Shaping a minibinder against an ArsR family regulator

The target is an ArsR family transcriptional regulator from Actinomycetota, or possibly one domain of it. Its binding site is mostly helical, with hydrophobic side chains bordered by charged ones.

The target sequence is: MTEPHELFSALGDRTRLGVLTALARSGPATATELAATIPVTRQAISKHLAALDAVGLVTRHQEGREVRYQFEADALDTVASWATDTAGTWDRRLDRLRRSLE

The starting design, a minibinder of 82 residues, is: SSERDREIAEKLERLREAARRGTLDRDDAVRTLEEVLELAPDDPIARFLHRIGAIAAGDDGQRSQFPSVVENVLDFERAITQ

The binder uses its third and fourth helices. Its I52, I55, A56, Q62, Q65 and V69 gather around target F8, while its F76 lies against target L17, L20, T21, A24 and F71. Binder R47 forms a salt bridge with target D77, and binder E71 and D75 pair with target R14.

All structures and effects on binding described here are computed, not measured. Each variant is compared with the reference, the best design so far, and substituted positions always belong to the binder.

What do R to I at position 47 and F to L at position 66 do to binding? They leave predicted binding about unchanged, so the starting design remains the reference. The salt bridge to target D77 disappears, while position 66 only grazes target F8 with either side chain. The bridge may be dispensable, or a new contact between binder V73 and target L11 may offset its loss.

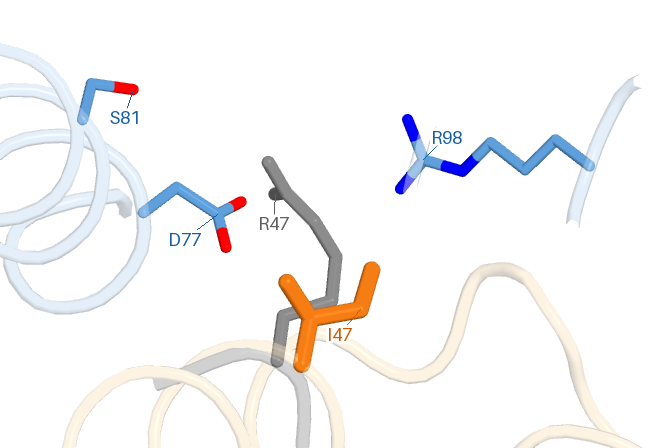
R to I at position 47, with the old side chain gray, the new one orange, and target D77, S81 and R98 blue. In every panel, a dashed line is a polar contact in that particular model; some don't hold up in repeat predictions, and the text doesn't count them.

Could I to Q at position 55, Q to W at position 62 and D to Q at position 75 give a tighter hold? No, the predicted hold is far looser, and the variant cannot be placed reliably. In the reference, I55 touches target F8 and A83, Q62 touches target F8, and D75 pairs with target R14. Lost hydrophobic surface, added bulk and lost charge could each contribute.

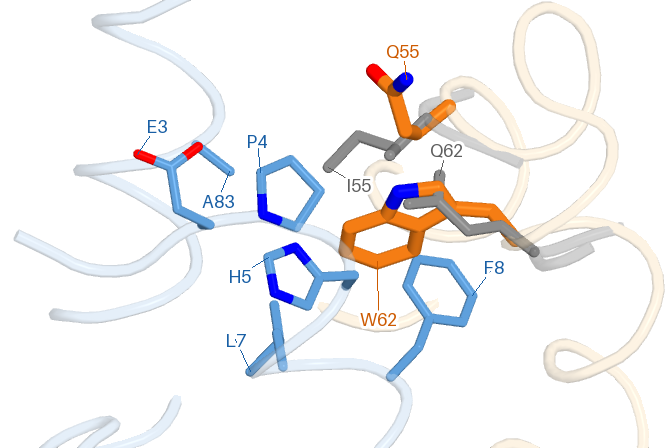
I to Q at position 55 and Q to W at position 62, laid onto the earlier pose near target H5, F8 and A83.

Are F to L at position 48 and D to P at position 60 favourable for binding? Yes, they are predicted to be favourable, and both enter the reference. F48 reaches target L11, L76 and A80, whereas leucine keeps only L11. The pose shifts, bringing binder R47, N72 and V73 against target A80, R14 and L11 respectively. The smaller side chain may let the helices settle better, though the proline, which has no steady target contact, could also matter.

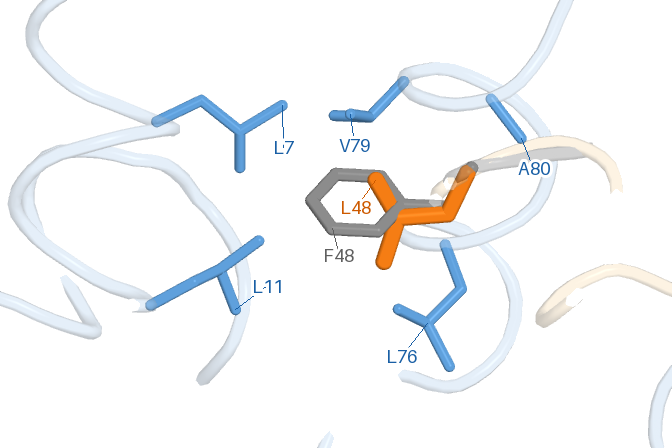
F to L at position 48 near target L11, L76 and A80, with the old binder laid onto the new pose.

Is the variant with D to H at position 43 and Q to Y at position 62 a stronger binder than the reference? Yes, it is modelled as stronger, and both substitutions are kept. Q62 touches only target F8, but tyrosine also reaches target P4 and H5 and hydrogen bonds to the H5 backbone. That broader contact probably explains the gain, since position 43 gives up a salt bridge with target R93.

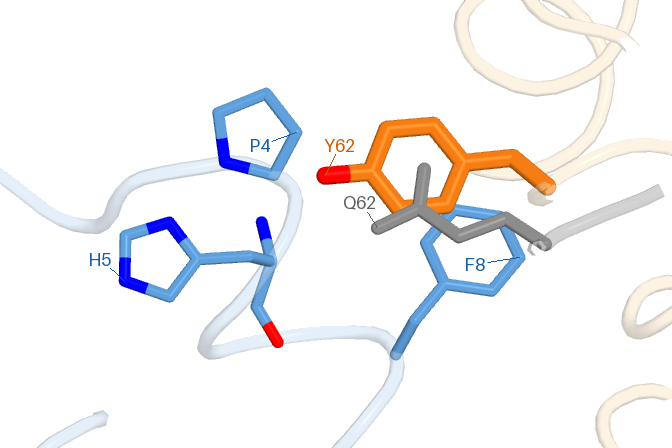
Q to Y at position 62 beside target P4, H5 and F8.

What happens to affinity with Q to L at position 65 and F to W at position 76? Predicted affinity falls sharply. Position 65 still touches target F8. Tryptophan keeps most of the phenylalanine's neighbours, losing target A24 and adding a hydrogen bond to target T21. The larger ring may fit poorly, but the contacts alone do not explain so large a fall.

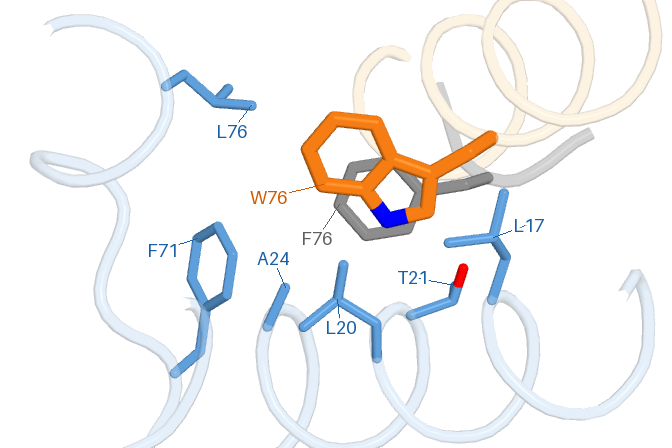
F to W at position 76 among target L17, L20, T21, A24 and F71.

What do L to K at position 48 and F to Q at position 76 do to binding? They greatly impair predicted binding, and no dependable pose emerges. In the reference, L48 rests on target L11 and A80, and F76 covers the patch around target L17 and L20. Burying charged or polar groups on these surfaces is probably costly.

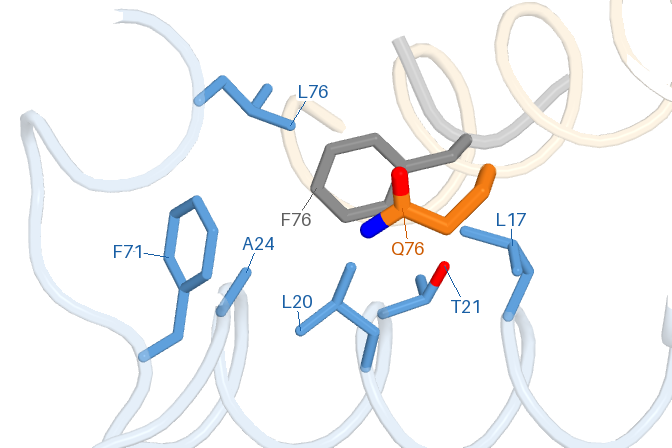
F to Q at position 76, laid onto the earlier pose near target L17, L20 and F71.

Could R to V at position 47 and L to P at position 48 tighten the hold? No, the computed hold is much looser. Valine loses target D77 and S81, while proline keeps target A80 but loses L11. Since an earlier variant tolerates losing the salt bridge, the likelier cause is proline, which tends to distort helices.

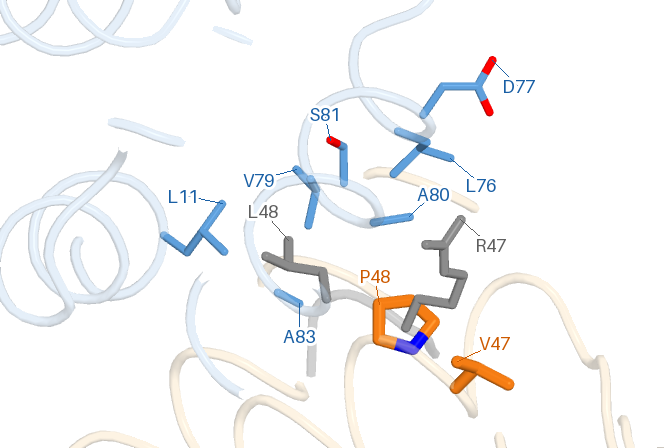
L to P at position 48 and R to V at position 47 near target L11, D77 and A80.

Are R to K at position 47 and Q to M at position 65 favourable? They are predicted to be neutral, and neither is kept. Lysine preserves the positive charge and the bridge to target D77, and methionine lies against target F8 as glutamine does. Each seems to fill the old role.

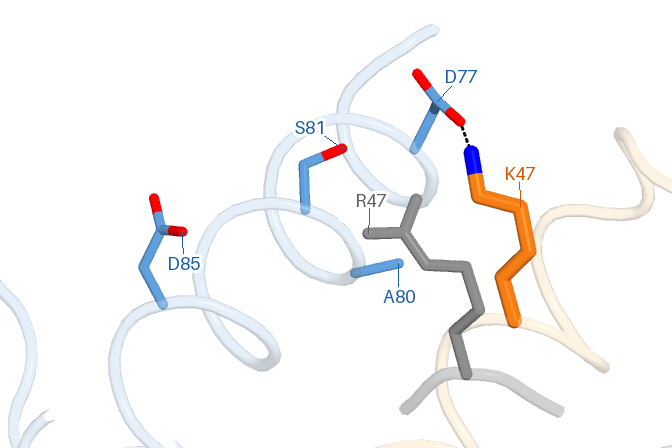
R to K at position 47 beside target D77, A80 and S81.

Is the variant with I to W at both positions 45 and 52 a stronger binder? No, it is predicted to be far weaker, and its placement is uncertain. In the reference, I45 meets target L76, and I52 meets target L7 and F8. Two bulky rings may leave too little room for the helices to meet.

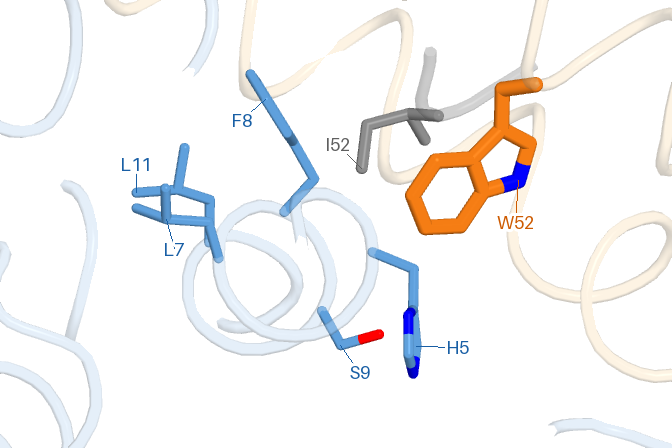
I to W at position 52 near target L7, F8 and L11.

What happens to affinity with L to F at position 12 and A to V at position 56? Predicted affinity rises, and both substitutions join the reference. Alanine only brushes target F8, whereas the larger valine rests against it, plausibly filling a gap. Position 12 makes no steady target contact either way, though an indirect effect is possible.

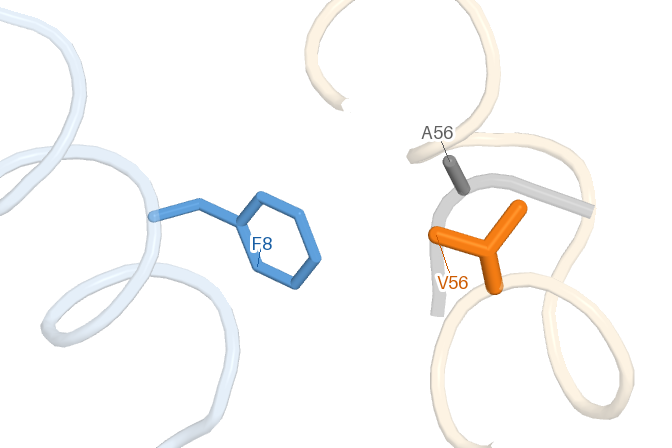
A to V at position 56 beside target F8.

What do S to N at position 68 and F to N at position 76 do to binding? They severely impair modelled binding, and the binder adopts a different pose. N76 touches only target G18 and T21, and position 68 loses its faint contact with target G12. A small amide seems unable to replace the ring's broad hydrophobic contact.

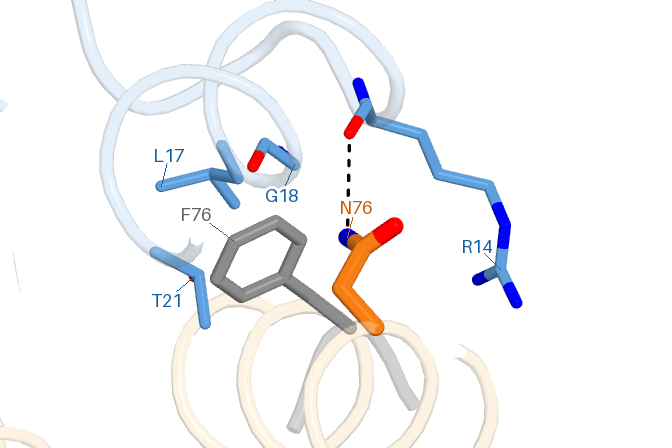
F to N at position 76 near target L17, G18 and T21, with the old binder laid onto the new pose.

Could Y to W at position 62, E to H at position 71 and F to L at position 76 give a tighter hold? No, a far looser hold is predicted, with no trustworthy pose. Binder E71 only skims target R14 in the reference, so the likelier causes are replacing the tyrosine at target P4, H5 and F8 and the phenylalanine at the target L17 patch.

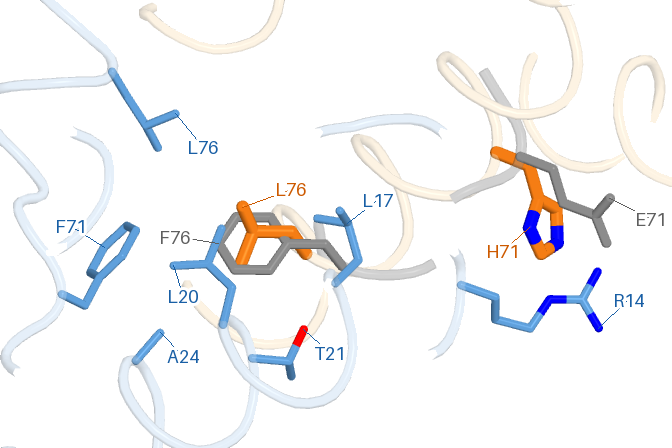
F to L at position 76 and E to H at position 71 near target R14, L17 and F71.

Are R to H at position 51 and F to S at position 76 favourable? No, they are computed to be highly unfavourable. In a different pose, position 51 trades target A83 and T84 for target L76 and D77, hydrogen bonding to the latter. Serine retains only target T21, and the new bond apparently cannot repay the lost packing.

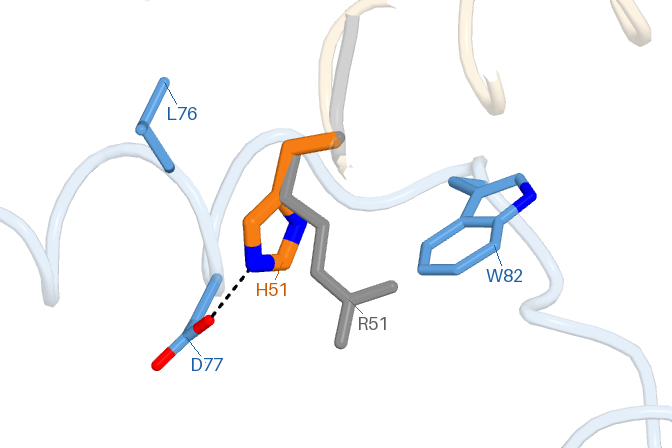
R to H at position 51 near target L76, D77 and W82, with the old binder laid onto the new pose.

Is the variant with I to K at position 55 and F to I at position 76 a stronger binder? No, it is expected to be far weaker, and it finds no convincing pose. Lysine puts a charge where I55 meets target P4 and F8. Isoleucine at position 76 is hydrophobic, but its branched shape may suit the target L17 patch less well than a flat ring.

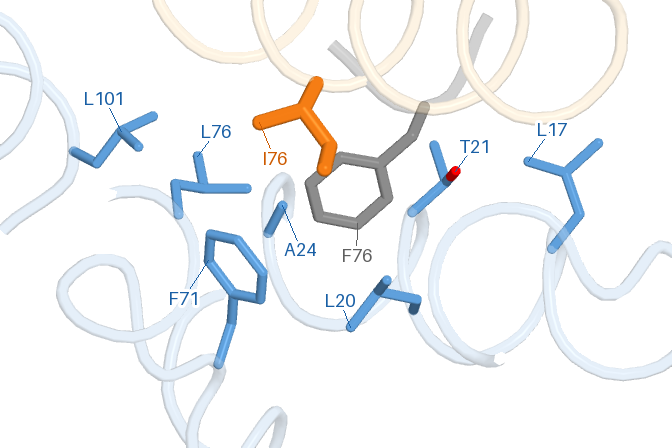
F to I at position 76 among target L17, L20, T21 and F71.

What happens to affinity with I to A at position 55 and I to E at position 80? Computed affinity drops steeply. Alanine keeps target F8 and reaches V79 but loses P4, while position 80 makes only glancing contacts before and after. The pose shifts, parting binder I45, R51 and Y62 from target L76, A83 and P4 respectively, which suggests that the disturbance spreads.

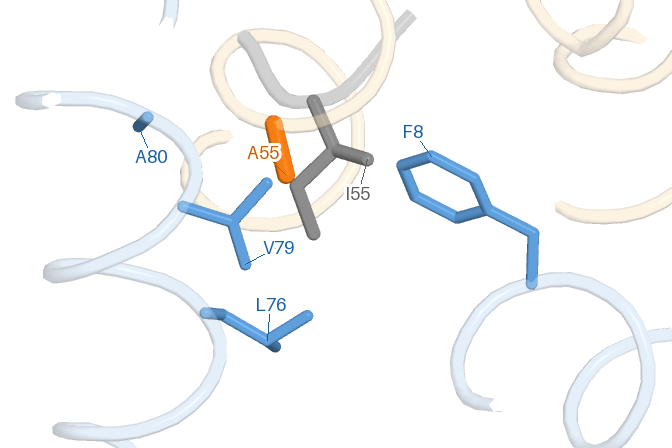
I to A at position 55 near target F8 and V79, with the old binder laid onto the new pose.

What does V to A at both positions 56 and 69 do to binding? It impairs predicted binding. Both positions lose target F8, and position 69 now scarcely reaches target L11. Alanine appears too short to cover this hydrophobic surface.

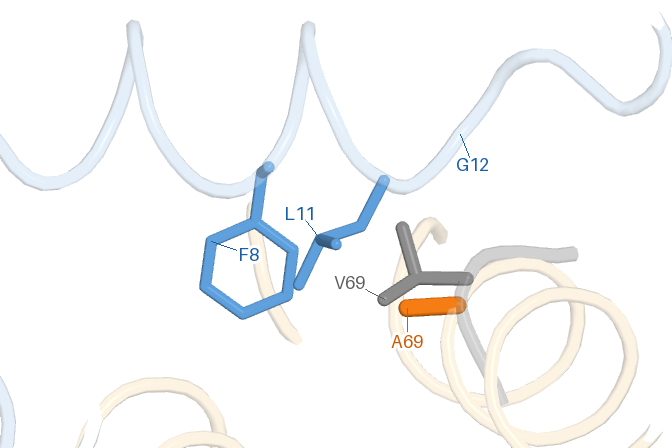
V to A at position 69 beside target F8, L11 and G12.

Could E to H at position 71 and V to W at position 73 tighten the hold? No, the modelled hold is much looser. Histidine loses a faint contact with target R14. Tryptophan extends from target L11 to target L17 and L76 and hydrogen bonds to the L11 backbone, while binder N72 loses its own bond there. The extra contacts may come at the price of crowding.

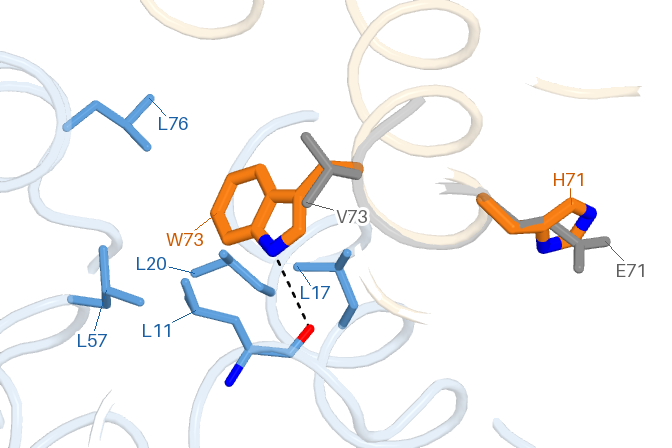
V to W at position 73 and E to H at position 71 near target L11, L17 and L76, with the old binder laid onto the new pose.

Are Y to V at position 62 and E to Q at position 71 favourable? No, they are predicted to be unfavourable. Valine keeps target F8 but loses P4, H5 and the backbone hydrogen bond, while glutamine loses only a light touch on target R14. This supports the idea that tyrosine's reach matters.

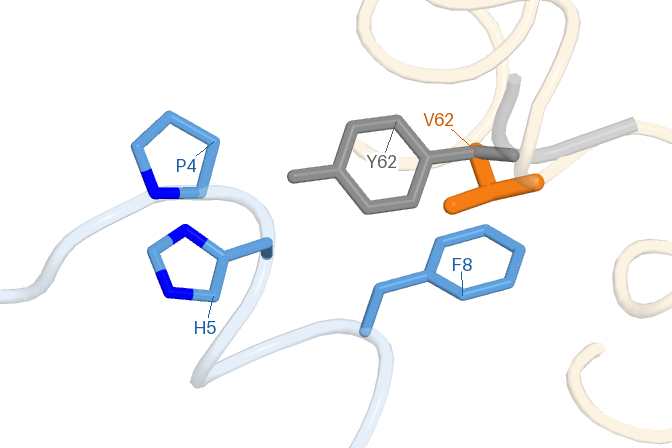
Y to V at position 62 beside target P4, H5 and F8.

Is the variant with D to E at position 27, I to L at position 52 and S to A at position 68 a stronger binder? Yes, it is predicted to be stronger, and all three are kept. Leucine touches target L7 as well as F8, where the reference's isoleucine touches only F8. Its different branching may fit better. Binder E27 and A68 make no steady target contact, though both could help by favouring helical structure.

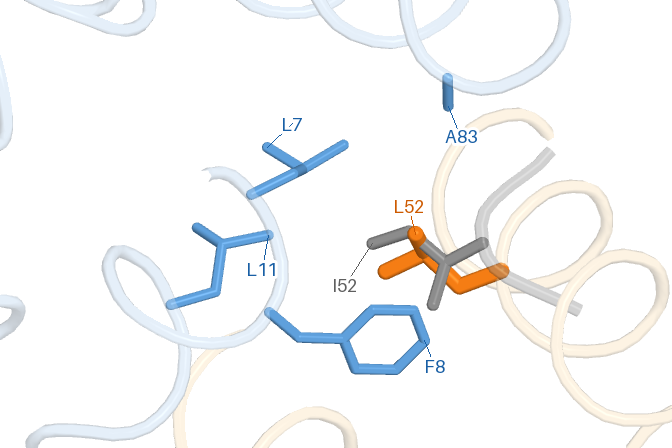
I to L at position 52 near target L7, F8 and L11.

That variant is the best overall, with far better predicted binding than the start. It carries the new residues F12, E27, H43, L48, L52, V56, P60, Y62 and A68.

Its sequence is: SSERDREIAEKFERLREAARRGTLDREDAVRTLEEVLELAPDHPIARLLHRLGAIVAGDPGYRSQFPAVVENVLDFERAITQ

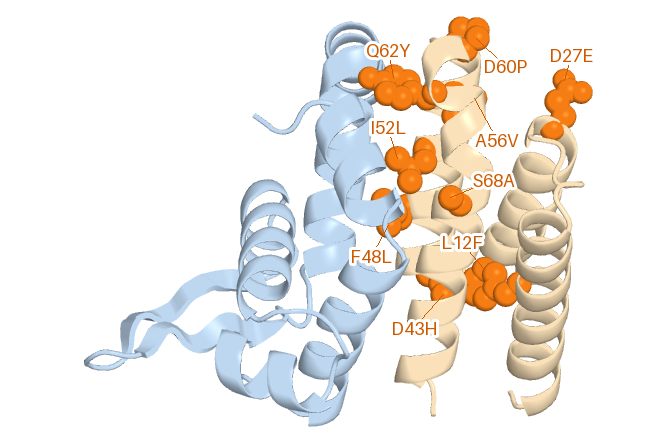
The final complex, with the target pale blue, the binder pale orange and side chains that differ from the start as orange spheres.

What does this target want from a binder? The predictions favour close hydrophobic cover of target L7, F8 and L11, supplied by medium aliphatic side chains at binder L52, I55, V56, V69 and V73, with binder L48 alongside at target A80. They favour tyrosine at position 62, reaching target P4 and H5, and phenylalanine at position 76, against target L17, L20, T21, A24 and F71. Every variant replacing that phenylalanine fares far worse, although each also carries other substitutions.

Around these patches, binder N72 hydrogen bonds to the target backbone, acids at positions 71 and 75 pair with target R14, and a seemingly more negotiable positive charge at position 47 meets target D77. Because the substitutions come in groups, individual roles remain inferences, but the predictions argue against polar groups on the hydrophobic patches, alanine at positions 55, 56 and 69, proline at position 48, and tryptophan where smaller side chains already fit.